Nanobody edits against a bacterial DUF1540 domain-containing protein

Target sequence: MKHIEIIMPQVKACTAQACGFNKDMGCHARAITVGDENNPGCDTFFAVPDISAHAKSVGRVSGVGACKVADCKFNDDYECMADEIIVGFNNTKASCQTYVHQ

Starting nanobody, numbered sequentially along the chain: EVQLVESGGGLVQPGGSLRLSCAASGRFDNIYLMGWYRQAPGKGRELVAGILSSNGDTGYADSVKGRFTISRDNAKNTLYLQMNSLRPEDTAVYYCAFIAHNYYYRYGRSQTYWGQGTLVTVSS

Backbone model:
Amino acid sequence: MKHIEIIMPQVKACTAQACGFNKDMGCHARAITVGDENNPGCDTFFAVPDISAHAKSVGRVSGVGACKVADCKFNDDYECMADEIIVGFNNTKASCQTYVHQ
Amino acid sequence: EVQLVESGGGLVQPGGSLRLSCAASGRFDNIYLMGWYRQAPGKGRELVAGILSSNGDTGYADSVKGRFTISRDNAKNTLYLQMNSLRPEDTAVYYCAFIAHNYYYRYGRSQTYWGQGTLVTVSS
């Protein structure tokens, strides 16, 4: 018998290319936290003028370590139940685009 | 069933331009990202350009920024890649991809729909 195994979701792609962890729309942080107050923002985002500073972590696929957005359909006790997410940068904030209000 | 059909590839000189098209047909549920990937011989597929479905925001690989432009025609369900100032290192098979999430209860499952690819060769 198989059961659903929850593995830390991967960041499939991130268009927030001003982020220091972003390279070629990939996130190279070890893990991110989603949630900035009541918003599904990427709490790990930080802007840097030169994004090559994180080059030694190139090739690593970041996971979602925690999600603070309790009203997301995929949130179960501050863990994300989606298998992967997409992060986007829409003018002012990098945010989880996989968010679905429950 | 979702079907993606790429067109517009071919042989072009360095510095030249090509426009790729991706015609999408079938039922699309919960598409989050529409993008172009490429695969050079002996290498893996890499994401070259993407558009978010939610807000239309775009992203590009560093190697193509300023040269490639992704766009979409929402009415025709068609994705485009305008490739300018082409270089020999852009030679690859280009794939259109649509990434969707489906879910059961509260578990999300991503699925990527791929086209069959269109070859772009940049050579003098």

All structures and binding effects described here were predicted by a model, and none is an experimental finding.

1. R106F, in CDR3, greatly lowered predicted affinity. In the starting design, R106 formed a salt bridge with target D76, packed against it, and hydrogen-bonded to the backbone of target N75. The mutant had no reliable pose, so its contacts could not be assessed. Phenylalanine offers neither a positive charge nor a side-chain hydrogen-bond donor, which probably made it a poor partner for this polar loop. The starting sequence remained the working design.

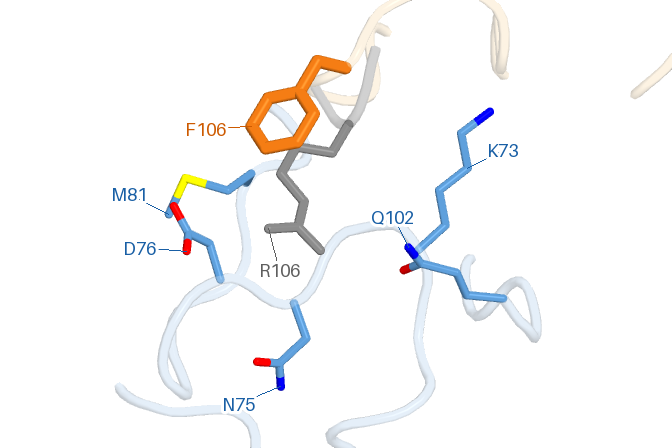
R106F near target K73, N75, D76 and M81, with the old side chain in gray, the new one in orange and target residues in blue. In every panel, a dashed line is a polar contact in that particular model; the text goes by what most predictions agree on, which may be fewer bonds.

2. G59N, in CDR2, was strongly disfavored by the calculation. G59 only grazed target T15, Q17 and M25, and the asparagine mutant could not be placed with confidence. Glycine may have mattered for the room it left or for the backbone angles it allowed, since a residue can support an interface while making little contact itself. G59 was kept.

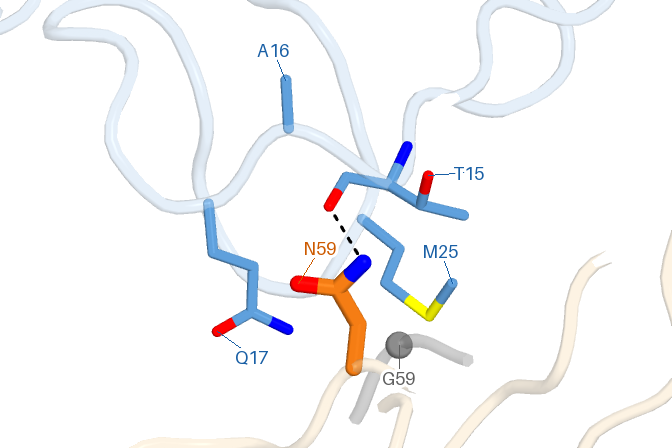
G59N with target T15, A16, Q17 and M25.

3. G108K, in CDR3, left predicted binding essentially unchanged. G108 made backbone-to-backbone hydrogen bonds with target M81 and D83. Lysine preserved these and added a salt bridge to D83, a hydrogen bond to the E84 backbone, and packing against F74, A82 and T98. Elsewhere, binder L52 lost contact with target G88, and binder H101 with target T98. The gains and losses may have cancelled, and the edit was not carried forward.

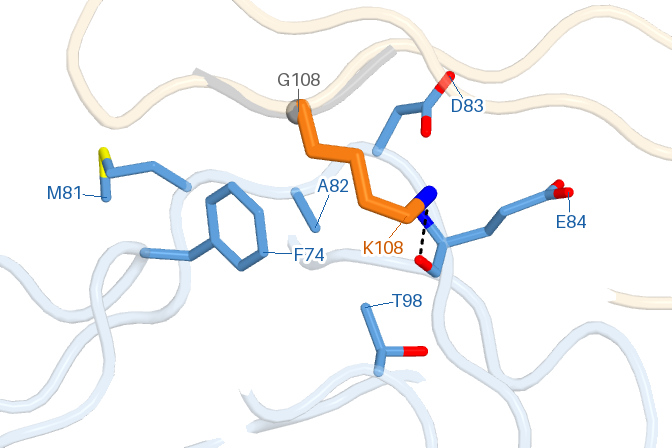
G108K with target F74, M81, A82, D83, E84 and T98.

4. S110Y, in CDR3, was predicted to weaken binding severely. S110 hydrogen-bonded to target D83 and E84, packed against E84, and also engaged D83 through its own backbone. No dependable pose emerged for the mutant. Tyrosine retains a hydroxyl but holds it much farther from the main chain, and its ring probably could not fit where serine met these acidic residues. Serine stayed.

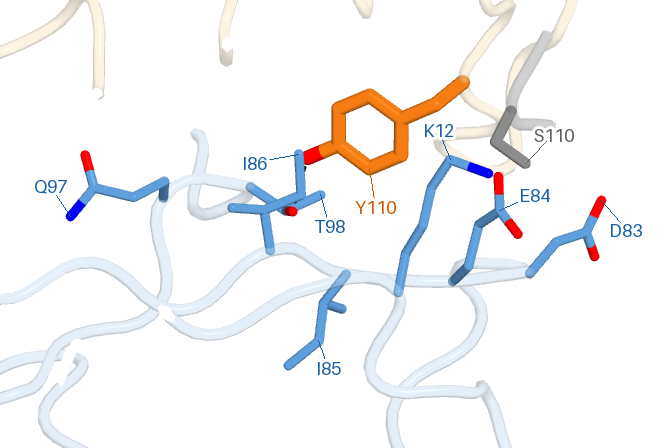
S110Y with target residues including K12, D83, E84 and I85.

5. D57I, in CDR2, made no appreciable difference to predicted affinity. The hydrogen bond from D57 to target T15 gave way to isoleucine packing against target F89 and N90. Binder H101 gained contact with target F74, while binder L52 lost contact with target Q97. Nonpolar packing appeared to compensate for the polar bond without improving on it, and the working design stayed as it was.

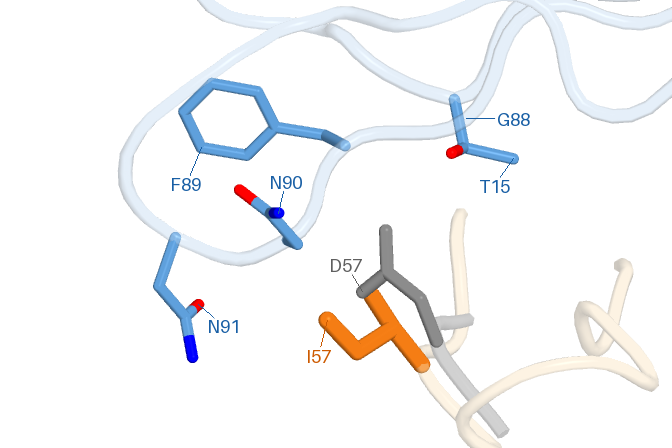
D57I with target T15, G88, F89, N90 and N91.

6. Y107S, in CDR3, reduced predicted binding. Y107 had packed against target M81, whereas serine lost that contact and showed a backbone-to-backbone hydrogen bond with target A82. An aromatic ring offers a broad surface to a methionine side chain, and the new bond apparently did not make up for its removal. The tyrosine was retained.

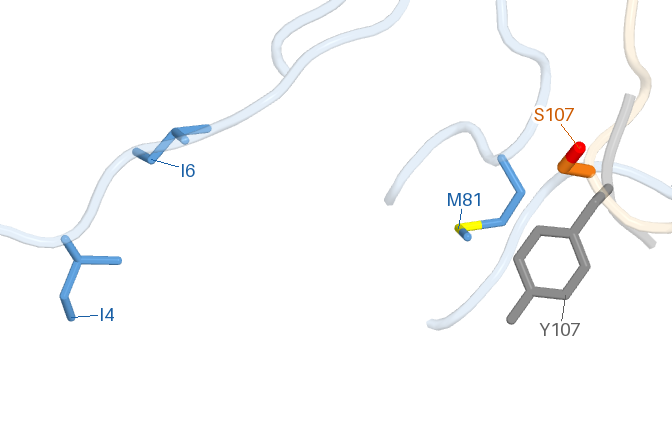
Y107S with target I4, I6 and M81.

7. L52F, in CDR2, was disfavored by the calculation. L52 sat against target T15, G88 and Q97, and the mutant's position on the target was uncertain. Both side chains are hydrophobic, so shape was the likelier problem: a larger, rigid ring may not have suited the space that a branched leucine filled. The edit was dropped.

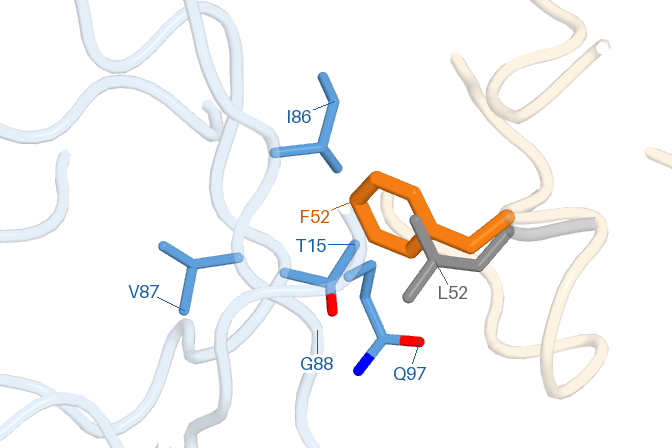
L52F with target T15, I86, V87, G88 and Q97.

8. G59D, in CDR2, gave a much lower predicted affinity. As with asparagine, the light contact of glycine with target T15, Q17 and M25 was replaced by a model too uncertain to interpret. A neutral side chain and an acidic one of similar size had now fared alike, which pointed to crowding or backbone geometry more than to charge. The working design kept its glycine.

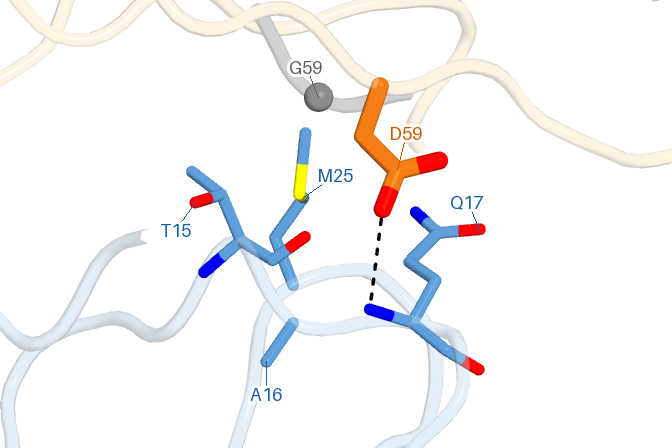
G59D with target T15, A16, Q17 and M25.

9. R106M, in CDR3, was predicted to impair binding greatly. Methionine is long and flexible, but cannot reproduce the salt bridge to target D76 or the hydrogen bond to the N75 backbone, and the mutant yielded no trustworthy pose. Together with R106F, this suggested that hydrophobic bulk could not stand in for the charged, hydrogen-bonding tip of arginine. R106 remained.

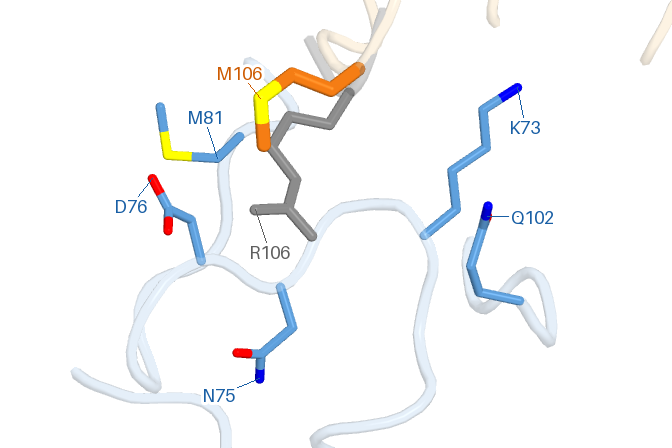
R106M with target K73, N75, D76, M81 and Q102.

10. S110H, in CDR3, sharply reduced predicted binding. The close association of serine with target D83 and E84 was exchanged for a complex that could not be modelled confidently. Histidine, like tyrosine, can form hydrogen bonds but brings a ring with it. The two results suggested that polarity was insufficient here unless the side chain was also small, and S110 was left in place.

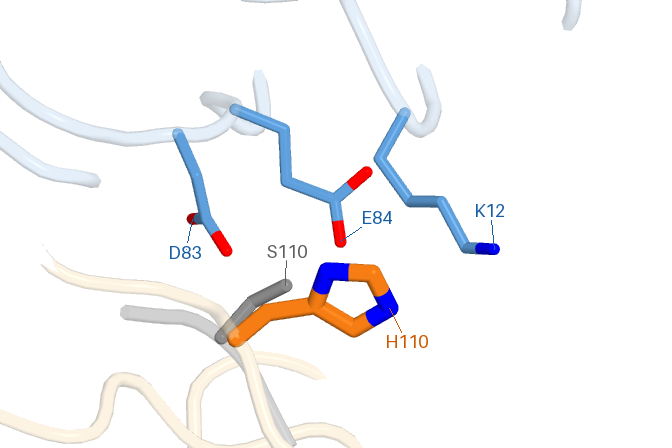
S110H with target K12, D83 and E84.

11. D57E, in CDR2, left predicted affinity about where it was. Glutamate maintained the hydrogen bond to target T15 and also reached target F89, packing against it and hydrogen-bonding to its backbone. The added contacts brought no evident benefit, possibly because a longer, still charged side chain was costly to immobilize and shield from water. The edit was not adopted.

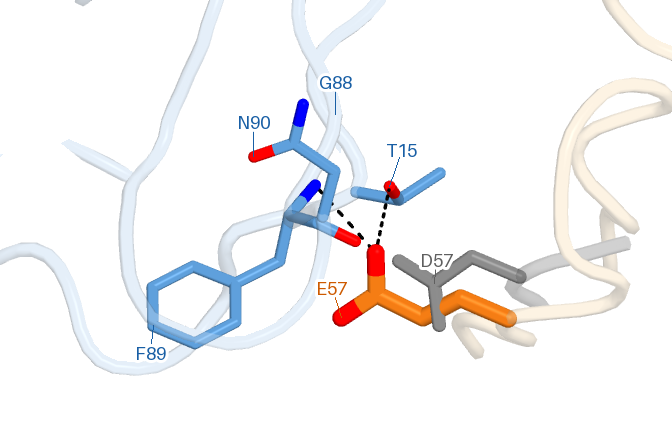
D57E with target T15, G88, F89 and N90.

12. D57N, in CDR2, improved predicted binding. Asparagine kept the hydrogen bond to target T15 and added packing against target F89, although binder R106 lost its packing against target D76. Isoleucine had removed the charge but sacrificed the T15 bond, and glutamate had kept both. The advantage of asparagine may therefore have come from preserving the bond while placing a neutral group beside F89. This mutant became the working design.

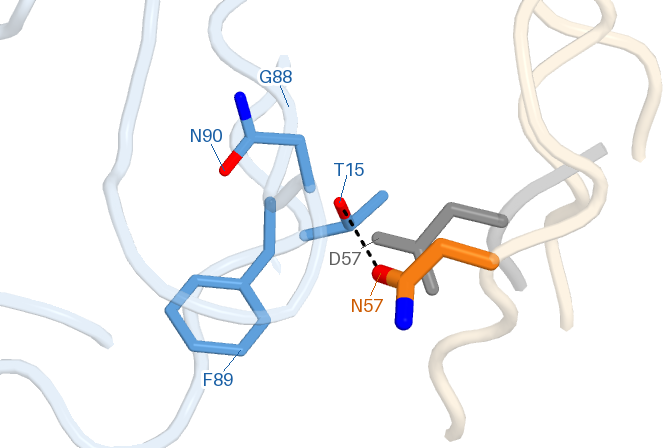
D57N with target T15, G88, F89 and N90.

13. T112Y, in CDR3, was predicted to weaken binding markedly relative to the D57N design. T112 made only marginal contact with target K12, and the mutant had no well-defined pose. So slight a contact did not explain the size of the loss, though the larger ring may have crowded the target or disturbed the base of CDR3. Threonine was kept.

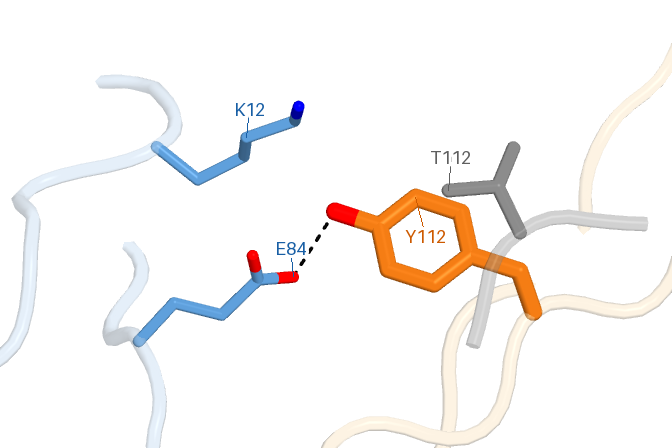
T112Y with target K12 and E84.

14. G108T, in CDR3, lowered predicted affinity. Threonine packed against target F74 and A82 and kept the backbone hydrogen bond with D83, but the one with M81 disappeared. Binder N57 also lost its contact with target F89. The side chain may have shifted the CDR3 backbone enough to cost more than the new packing returned. The working design was unchanged.

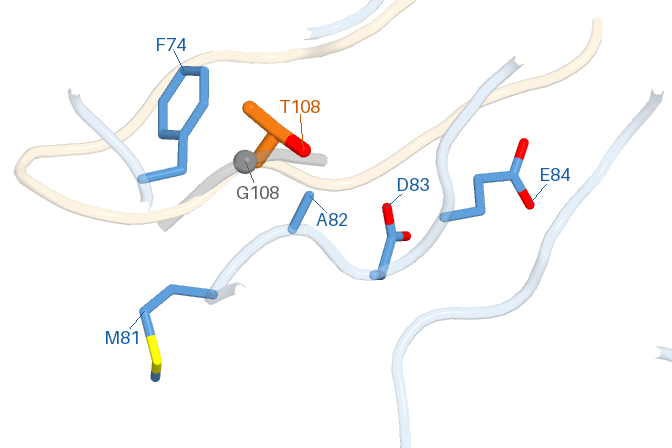
G108T with target F74, M81, A82, D83 and E84.

15. G108M, in CDR3, was predicted to impair binding. Like threonine, methionine packed against target F74 and A82 and retained the backbone bond with D83 while losing that with M81. Binder R106 regained packing against target D76, but binder L52 and N57 lost their contacts with target G88 and F89, respectively. Size alone was an unlikely cause, since lysine had been tolerated before D57N was introduced. Lysine had preserved the M81 bond and added a salt bridge, either of which might account for the difference. G108 stayed.

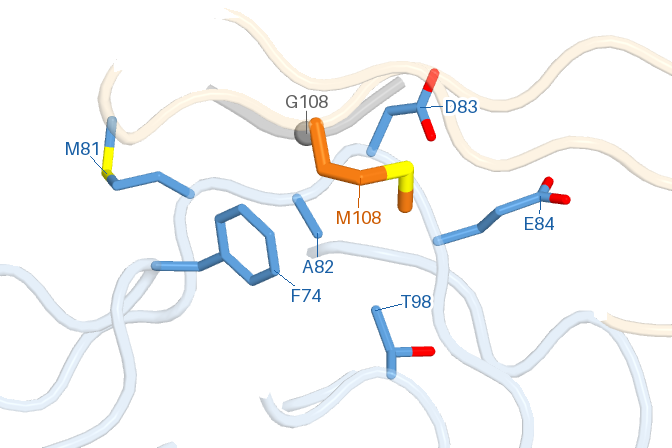
G108M with target F74, M81, A82, D83, E84 and T98.

16. Y105G, in CDR3, was favored by the calculation. Tyrosine and glycine alike had only glancing contact with target K73. The change appeared at the neighboring binder residue, R106, which gained packing against target D76 and M81. Removing a little-used ring and making the backbone more flexible may have let the arginine settle more closely. The edit was carried forward, giving D57N+Y105G as the working design.

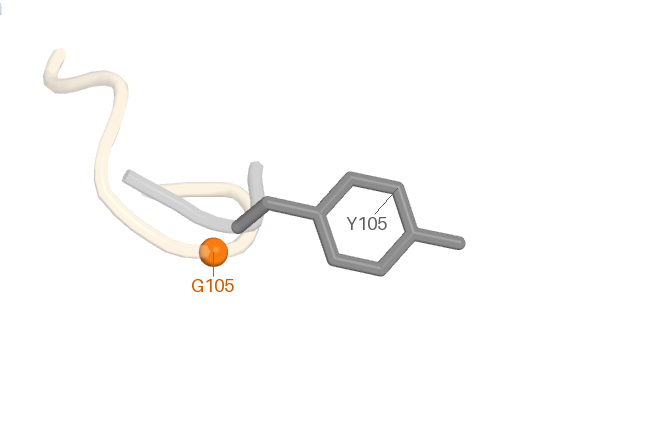
Y105G, with no target residue near enough to be drawn.

17. Y32R, in CDR1, raised predicted affinity. Y32 had packed against target T98, whereas arginine hydrogen-bonded to the backbone of target Q97. Binder H101 exchanged its hydrogen bond to the target E84 backbone for one to the side chain, and gained packing against I85 and I86. Binder G108 lost its backbone bond with target D83, and binder S110 its hydrogen bond to target E84. The benefit probably reflected both the arginine's own bond and the repositioning of H101, though these could not be separated. The edit was kept.

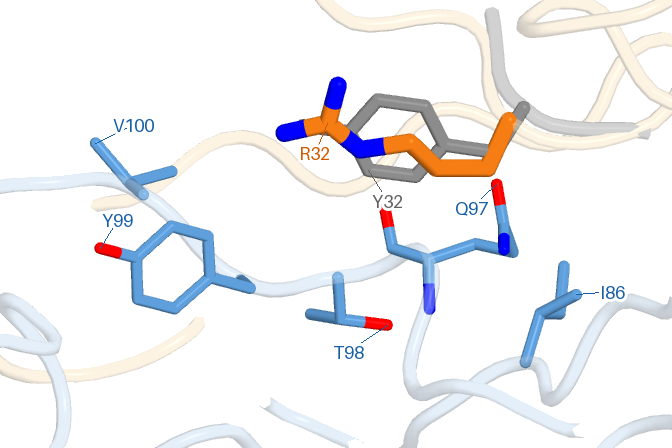
Y32R with target I86, Q97, T98, Y99 and V100.

The best design overall was Y32R+D57N+Y105G. It had a confidently modelled interface and a much higher predicted affinity than the starting nanobody.

Final sequence: EVQLVESGGGLVQPGGSLRLSCAASGRFDNIRLMGWYRQAPGKGRELVAGILSSNGNTGYADSVKGRFTISRDNAKNTLYLQMNSLRPEDTAVYYCAFIAHNYYGRYGRSQTYWGQGTLVTVSS

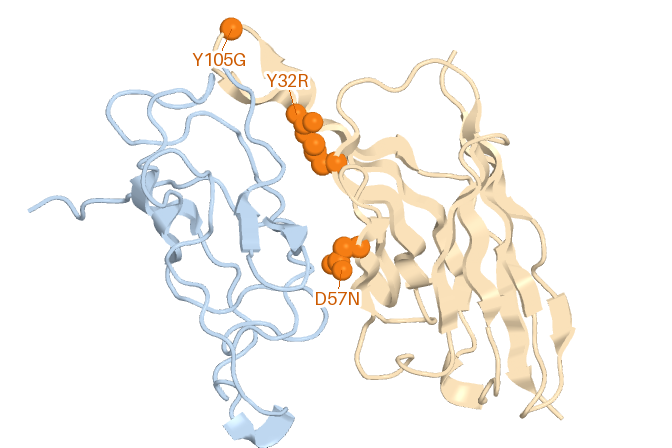
The whole final complex, with the target in pale blue, the binder in pale orange and the side chains that differ from the start as orange spheres.

Against this target, the predictions favored a CDR3 matched to the acidic loop residues: arginine at binder position 106 for target D76, and a small serine at 110 for target D83 and E84. Between them, they favored aromatic Y107 against target M81 and a residue at 108 that preserved the backbone bond to M81, as glycine and lysine did. Glycine was preferred to tyrosine at 105. Outside CDR3, the preferred residues were leucine at 52, glycine at 59, a neutral hydrogen-bonding asparagine at 57 by target T15 and F89, and arginine at 32 reaching the target Q97 backbone.

Other modelled contacts were never tested by direct edits. These included binder H101 against target E84, I85, I86 and T98, binder L33 and I99 against target I86, binder Y103 against target K73, F74 and V100, and the framework contacts of L47 with target M25 and D62 with target K23.

The predictions argued most strongly against hydrophobic replacements for R106, rings at 110 or 112, and asparagine or aspartate at 59. They also disfavored phenylalanine at 52, serine at 107, and threonine or methionine at 108. None of the edits that enlarged a lightly contacting residue was favored, and extra contacts did not by themselves improve predicted binding.